# Editing a minibinder against a bacterial aspartyl protease

The starting design is a 66-residue minibinder, and the model cannot place it on its target with any confidence. That target is an aspartyl protease family protein from a Caldilineaceae bacterium, possibly a single domain of it.

Target sequence: MRSSSFQYSHTIYPPAPIAKFIVRGPQAEETLNGLLDSGSDATMIPLSILVQIGARFQSTDRIRTVGGGIQDVALYLVAIQIAGHNLYGIEAVATEYEDEIIIGRDVLNHLITILDGINSMTEIS

Starting binder: MEKELKEFLKKVLKEAKKRKPKYGRGVVVVTKKNGKYFADFYDAPNTKKPIVPDGQIMIDLEEELQ

Backbone model:
């Protein structure tokens, strides 16, 4: 089966593993570059994009922040297409930050991902 | 299957018959949050089999409406 390759982003320091993906609402979609982050439970997408694609608000949930606090977050239902995979029922966390696009374990657990830091390349299959 | 879910799914399938998916394939994701059922309809690219998280209901309209 074929894989998709992506270069690390050098607009982030240190350079970071980024993958191109499509986030889909019911009738609209957007192509994004997201940070591959196995340390994140959830995929995070800017609220402005979730609204733009017409994603439906599902619920609030509580997440634990790095500082140990608890934060209420809004979850929006999306579909995600990444490296030829079509994932549905992803409850993306809406973020207030326009540059915070995170691909978390809710997506990554359906993929084989290789982070090759020596060559600054990601492979997804 | 609980009675409320069965009645919700009947309404979802009636609505799905009205839709014409862009890629010839549609997927409906059914979720339950705060005691309510929701259905989200998607056009699905006809490339790989749809994947949903464990515990969610996904309806592949190509399989259900044919």
């Amino acid at each position: 089966m074929r894989s998709s390759s992506f270069q690390y982003s050098h607009t982030i320091y240190p350079p970071a593993p980024i993958a191109k993906f499509i986030v889909r609402g019911p009738q609209a979609e957007e192509t994004l570059n997201g940070l591959l982050d196995s340390g994140s439970d959830a995929t995070m997408i800017p609220l402005s994009i979730l609204v733009q694609i017409g994603a439906r608000f599902q619920s609030t949930d509580r997440i634990r922040t790095v500082g140990g606090g608890i934060q209420d977050v809004a979850l929006y239902l999306v579909a995600i297409q990444i490296a030829g995979h079509n994932l549905y029922g992803i409850e993306a966390v809406a973020t207030e930050y326009e540059d915070e696009i995170i691909i978390g374990r809710d997506v990554l657990n359906h993929l084989i991902t290789i982070l090759d830091g020596i060559n600054s390349m990601t492979e997804i299959s | 299957m609980e009675k409320e879910l069965k009645e919700f799914l009947k309404k979802v399938l009636k609505e799905a018959k009205k839709r014409k998916p862009k890629y010839g394939r549609g997927v409906v994701v059914v979720t339950k949050k705060n005691g309510k059922y929701f259905a989200d309809f998607y056009d699905a690219p006809n490339t790989k089999k749809p994947i949903v998280p464990d515990g969610q209901i996904m309806i592949d309209l190509e399989e259900e409406l044919q």

All structures and binding changes here are computed, not measured, and reflect how a structure prediction model judges each variant's interface. Each variant is built from the best design so far, called the template, and compared with it. Edits always refer to binder residues.

## Variant 1: K48->R

K48 lies in a binder loop and has no dependable partner on the target. Relative to the template, K48->R is not predicted to alter the association. Arginine keeps the positive charge and offers more hydrogen-bond donors, but the binder's position stays uncertain. The starting design remains the template.

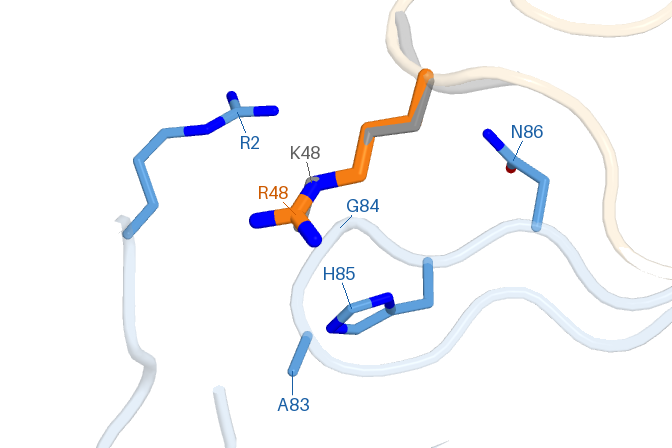
K48->R near target residues H85 and N86, with the old side chain in gray, the new one in orange and the target's residues in blue. Dashes in these pictures mark polar contacts in a single prediction; some don't hold up in repeat predictions, and the text doesn't count them.

## Variant 2: F38->M

F38, in the binder's second strand, also has no reliable contacts. With F38->M, the modelled association seems to hold. Trading a rigid ring for a flexible hydrophobic chain does not settle the binder onto the target, and the edit is dropped.

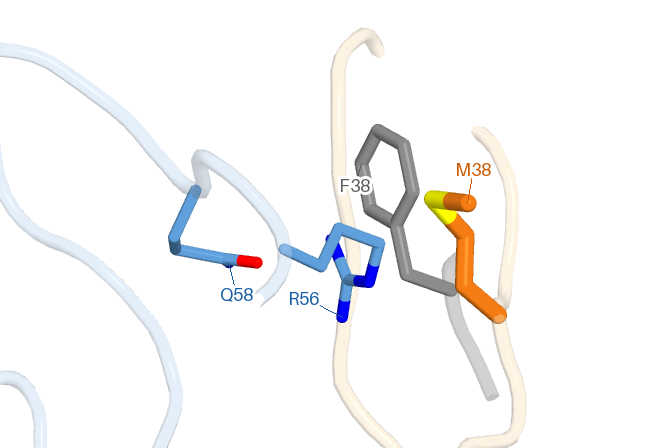
F38->M with target residues R56 and Q58.

## Variant 3: V29->H

V29 belongs to the first strand, with no partner yet assignable. The model suggests that V29->H leaves affinity lower than before, so valine stays. There is no trustworthy pose to explain this, though valine suits strands well and a larger, polar ring may fit less comfortably.

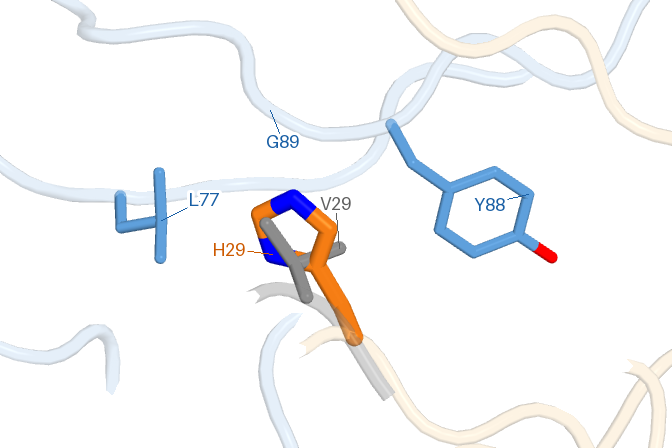
V29->H with target residues L77, Y88 and G89.

## Variant 4: F41->I

F41 is another second-strand residue without established contacts. With the template as the baseline, F41->I lowers predicted affinity and is discarded. The placement is still unresolved. One possibility is that the larger ring helps support the binder's own fold.

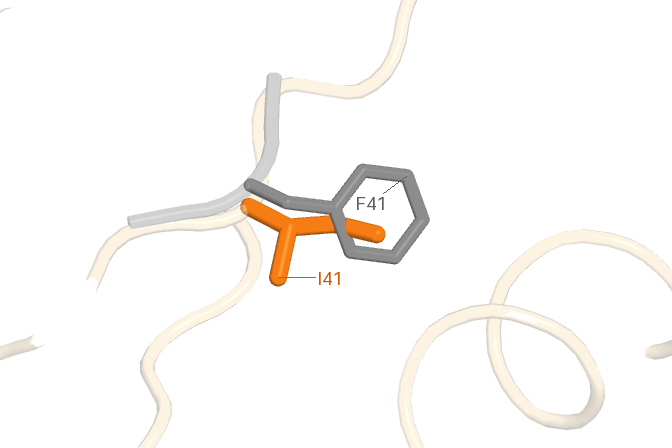
F41->I, with no target residue close enough to be drawn.

## Variant 5: K33->N

K33, in the first strand, has no definite partner. As far as predicted binding goes, K33->N is neutral. The asparagine does form a hydrogen bond to the backbone of target Q58, but a new contact need not mean a better interface overall. The template is unchanged.

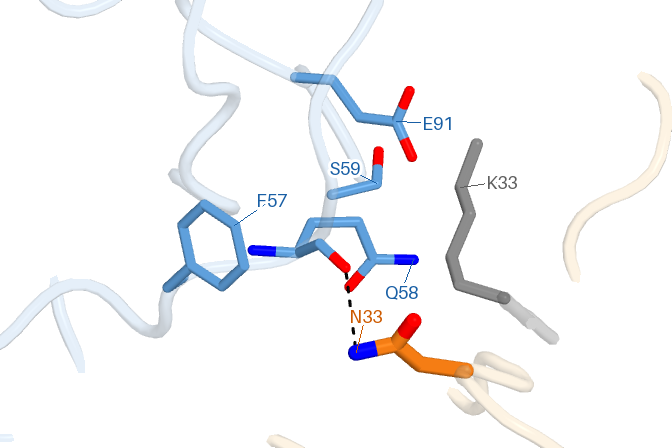
K33->N with target residues Q58, S59 and E91.

## Variant 6: Y23->M, K33->E and I51->V

These edits remove a ring from a loop, reverse a charge in the first strand and shorten a side chain in the third. None of the old residues has reliable contacts. Relative to the template, the set leaves the computed association about the same and is not kept. With the binder still unplaced, this says little about what any one position needs.

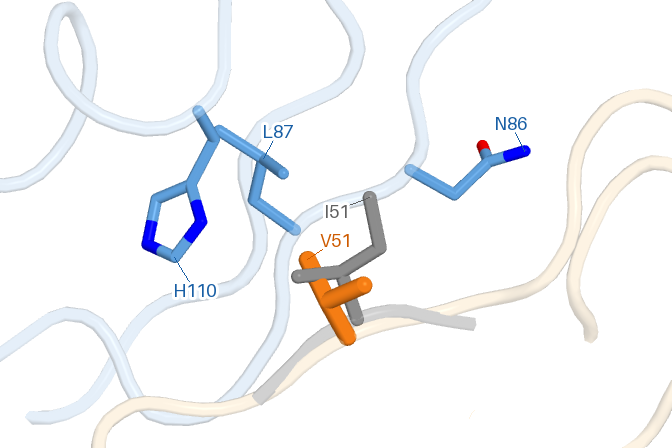
I51->V with target residues N86, L87 and H110.

## Variant 7: D40->Y

D40 is an acidic second-strand residue with no assignable partner so far. With D40->Y, the modelled association seems to deteriorate, and aspartate is retained. The lost charge or the added bulk could be responsible, but the uncertain pose cannot distinguish them.

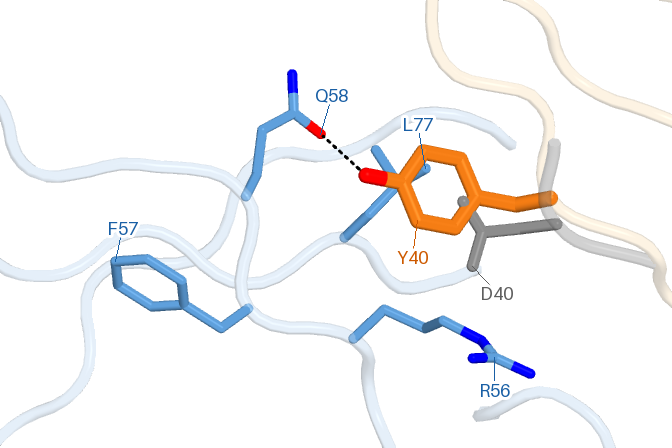
D40->Y with target residues R56, Q58 and L77.

## Variant 8: P53->A

P53 sits in the loop just after the third strand, again without dependable contacts. The model suggests that P53->A leaves affinity much higher than before, and this variant becomes the template.

The binder now has a defined pose. A53 makes a backbone-to-backbone hydrogen bond with target Y88 and rests against target G89 and I90. Proline has no backbone NH to donate, and its ring restricts the shape of the chain. Alanine lifts both limits, which probably lets this segment pair with the target strand that carries Y88.

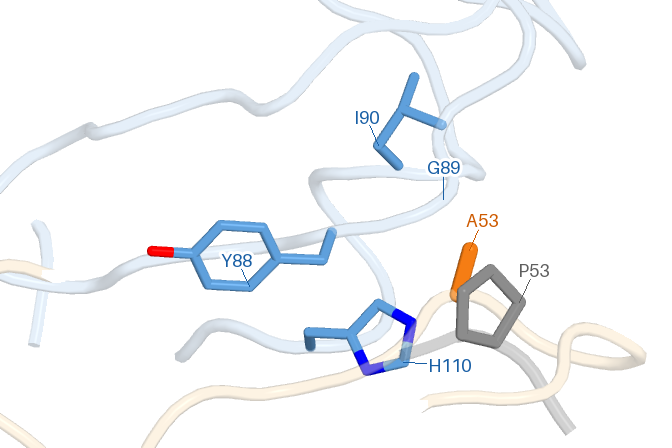
P53->A with target residues Y88, G89 and I90.

## Variant 9: Y42->H

Y42, in the second strand, lies against target G25, P26, A79 and Y88. With the template as the baseline, Y42->H sharply lowers predicted affinity and is rejected. The model can no longer place the binder confidently. Tyrosine's broad ring likely covers this largely nonpolar patch in a way that the smaller, more polar histidine cannot.

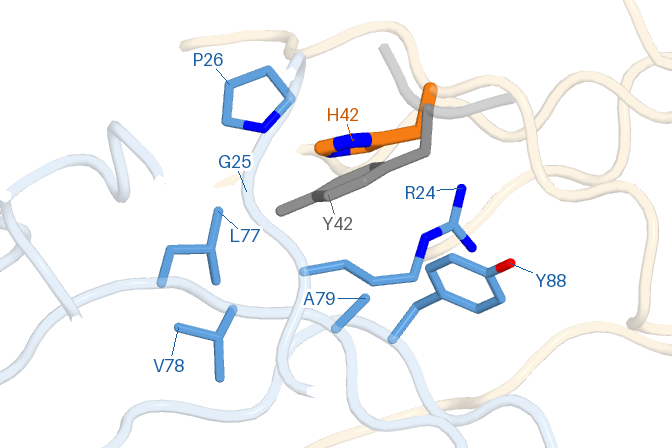
Y42->H, with the variant laid onto the earlier design's pose, near target residues G25, P26, A79 and Y88.

## Variant 10: M58->F

M58, in the fourth strand, leans on target Y88. As far as predicted binding goes, M58->F is strongly detrimental, and the template keeps methionine.

F58 still touches Y88, but binder V29 loses its contact with that residue and binder T31 parts from target L77. A close approach between the positive charges of binder K33 and target R56 also disappears, evidently without making up the loss. In these surroundings, the stiffer ring may shift how the binder's sheet sits.

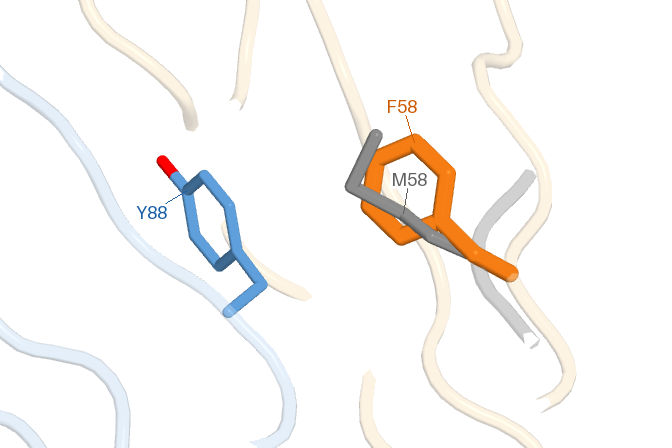
M58->F with target residue Y88.

## Variant 11: K36->E, Q56->A and M58->F

K36, in the second strand, has no lasting target contact. Q56, in a loop, lies against target G89 and hydrogen-bonds to its backbone and to target E91. M58 touches target Y88. Relative to the template, the three edits are predicted to strengthen the association, and all are carried forward.

E36 stays clear of the target, A56 only grazes G89, and F58 rests on Y88. Binder K33 gains contact with target Q58, and binder I51 with target H85. Meanwhile, binder V29 leaves target L77 and G89, and binder K32 loses a backbone hydrogen bond to target Q58.

M58->F was harmful alone, so its effect appears to depend on context, or the other edits outweigh it. Shortening residue 56 might make room for the ring, but no single edit can be given the credit.

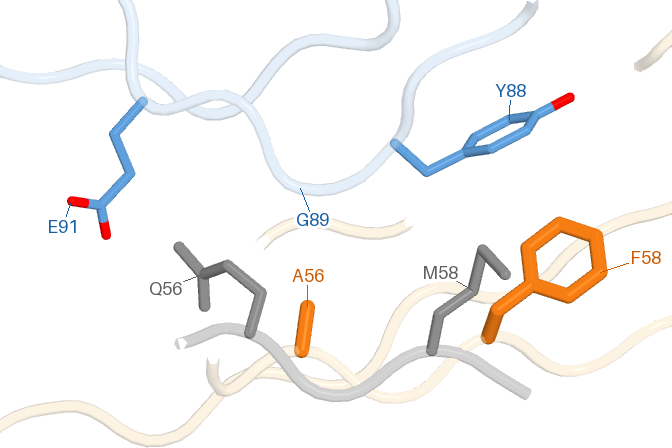
Q56->A and M58->F with target residues Y88, G89 and E91.

## Variant 12: D43->S

D43, in the second strand, only brushes target R24. With D43->S, the modelled association seems to improve, and this becomes the template.

Serine is just as marginal a contact, and the changes appear elsewhere. Binder K22 gains a hydrogen bond to the backbone of target Q27, and binder Y23 bonds to target R24 and E29, while binder T31 loses its bond to target Q58. A smaller, uncharged residue may let the loop carrying K22 and Y23 settle against the target, which would make the benefit indirect.

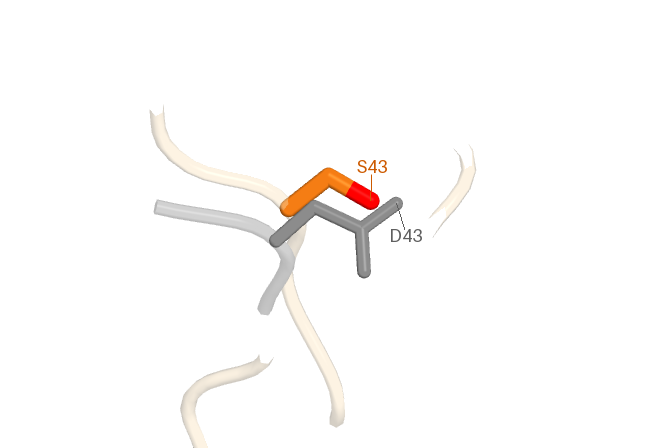
D43->S, with no target residue close enough to be drawn.

## Variant 13: V52->K

V52, in the third strand, makes only glancing contact with target Y88. The model suggests that V52->K leaves affinity far lower than before, so valine stays. Lysine skims target Y88 and H110, which does not explain so large a drop. Its neighbours, I51 and A53, both bond to the target's backbone, so a long, charged residue between them may unsettle that stretch.

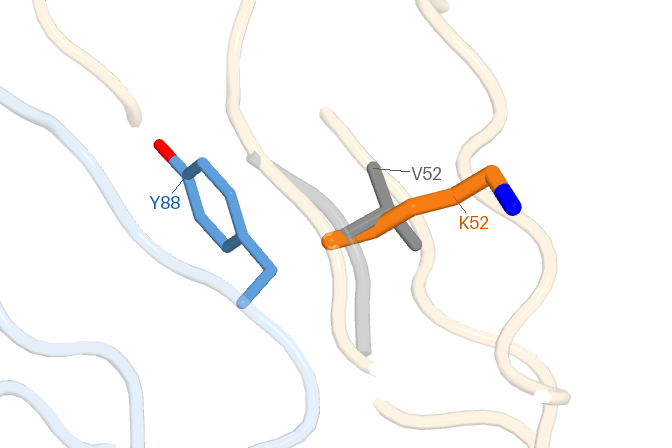
V52->K with target residue Y88.

## Variant 14: I51->P

I51, in the third strand, nestles against target H85, L87 and H110, and its backbone hydrogen-bonds with those of target N86 and Y88. With the template as the baseline, I51->P lowers predicted affinity and is not adopted.

P51 keeps only a nonbonded contact with Y88, and binder A53 loses both its backbone bond to Y88 and its contact with target G89. Other contacts appear: binder V52 pairs with target N86, and binder K49 touches target G84 and bonds to H85. Proline's missing NH probably forces a poorer strand pairing, echoing the lesson of position 53.

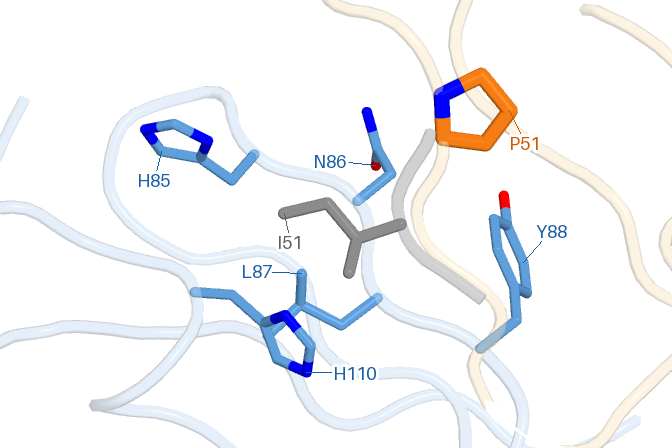
I51->P with target residues H85, N86, L87, Y88 and H110.

## Variant 15: F38->Y, Y42->R and F58->Y

In the template, F38 lies against target R56, Y42 covers target R24, G25 and A79, and F58 meets target Y88. As far as predicted binding goes, the combination is severely detrimental and is discarded.

The binder loses its defined pose. Y42->R is a plausible culprit, since it puts a positive charge near target R24 and histidine already fared badly here. The two added hydroxyl groups cannot be ruled out, however.

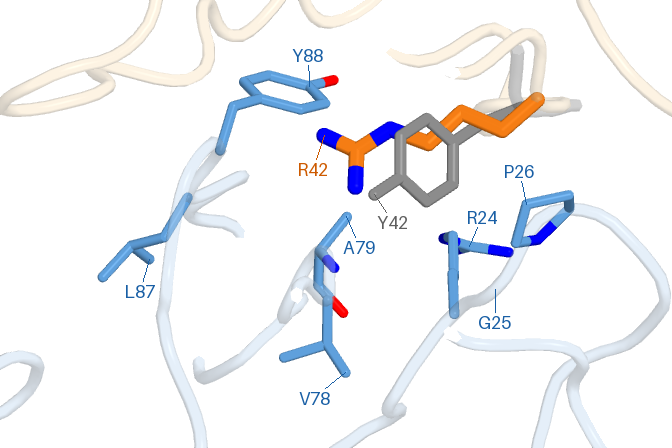
Y42->R, with the variant laid onto the earlier design's pose, near target residues R24, G25 and A79.

## Variant 16: I51->R

I51 again starts with its side chain against target H85, L87 and H110 and its backbone paired with target N86 and Y88. Relative to the template, I51->R is predicted to weaken the association, and isoleucine stays.

R51 preserves the backbone bonds and still touches L87 and H110, but no longer H85. Binder T47 gains a hydrogen bond to target N86. Since the pairing survives, the side chain itself seems to matter: a compact hydrophobic group likely fits here better than a long, charged one.

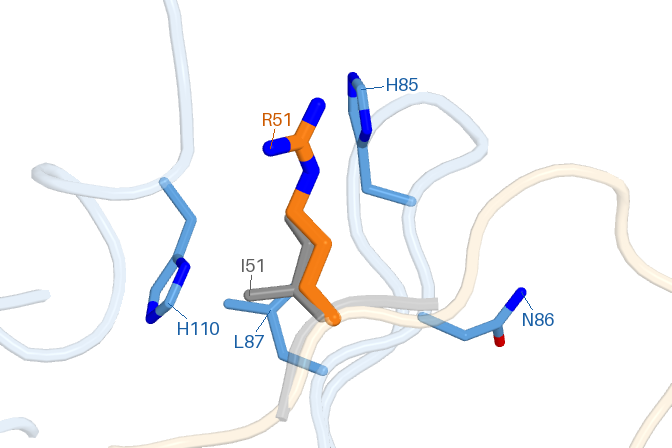
I51->R with target residues H85, L87 and H110.

## Variant 17: F41->L, Y42->F and I51->P

F41 just reaches target P26, Y42 covers target R24, G25 and A79, and I51 pairs with the target strand while touching H85, L87 and H110. With these edits, the modelled association seems to deteriorate greatly, and none is kept.

L41 remains peripheral. F42 loses R24 but lies across target G25, L77, V78, A79 and Y88, while P51 is left grazing N86 and Y88. Binder T31 trades its contact with target L77 for a hydrogen bond to target Q58. I51->P was harmful alone and probably contributes. The larger drop here suggests an added cost from the other edits, though it cannot be assigned to either.

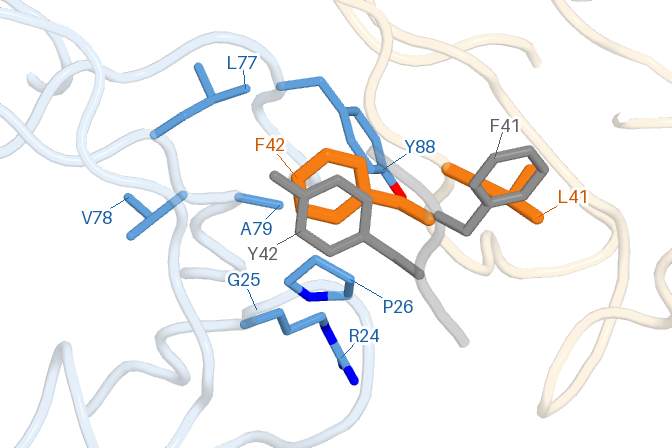
Y42->F and F41->L with target residues G25, P26, L77, A79 and Y88.

## Variant 18: K33->E

K33 now lies along target Q58 and S59 and forms a salt bridge with target E91. The model suggests that K33->E leaves affinity about where it was, so the template stands.

E33 still touches Q58 and S59 and adds a hydrogen bond to Q58, but brings a negative charge close to E91. The new bond may offset the repulsion, or the salt bridge may have been worth little, as is common when one is exposed to water.

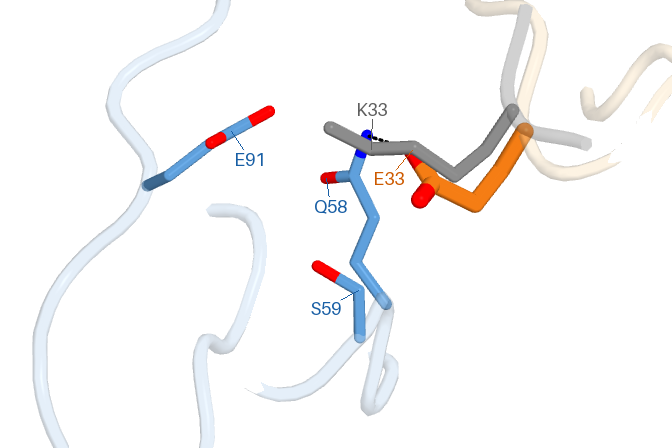
K33->E with target residues Q58, S59 and E91.

## The final design

The best design overall is variant 12, which carries K36->E, D43->S, P53->A, Q56->A and M58->F. Its predicted binding is far better than that of the start, and the model is confident in its interface.

Final binder: MEKELKEFLKKVLKEAKKRKPKYGRGVVVVTKKNGEYFADFYSAPNTKKPIVADGAIFIDLEEELQ

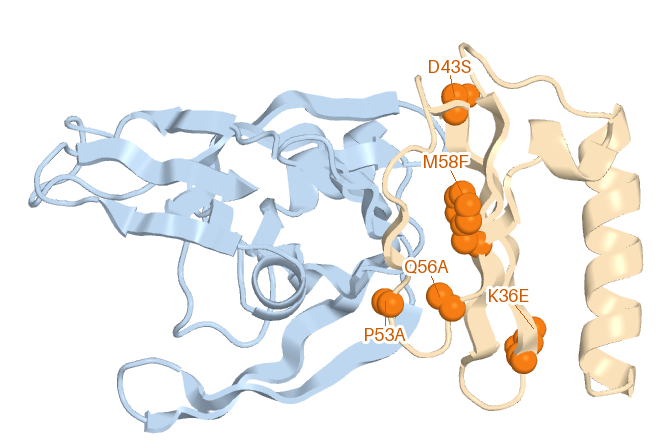
The whole final complex, with the target in pale blue, the binder in pale orange and the side chains that differ from the start as orange spheres.

## What this target wants from a binder

Above all, the predictions favor backbone pairing with target N86 and Y88, supplied by binder positions 51 and 53. Proline is best avoided at both. Alanine serves at 53, isoleucine suits the H85, L87 and H110 patch better than arginine at 51, and valine is much preferred to lysine at 52.

They also favor a broad aromatic side chain at binder position 42, over target R24, G25 and A79. Tyrosine is the supported choice, and histidine does poorly. Target Y88 is surrounded by nonpolar binder residues V27, V29, P50 and F58, although phenylalanine at 58 is favored only in company with E36 and A56.

Polar contacts complete the modelled interface. Binder D40 forms a salt bridge with target R56, which may explain in hindsight why tyrosine was disfavored there. Binder T31 hydrogen-bonds to the same arginine, and binder N46 to target N86. Small, neutral serine is preferred to aspartate at 43, and comes with hydrogen bonds from binder K22 and Y23 to target Q27, R24 and E29. At binder position 33, the predictions tolerate either charge.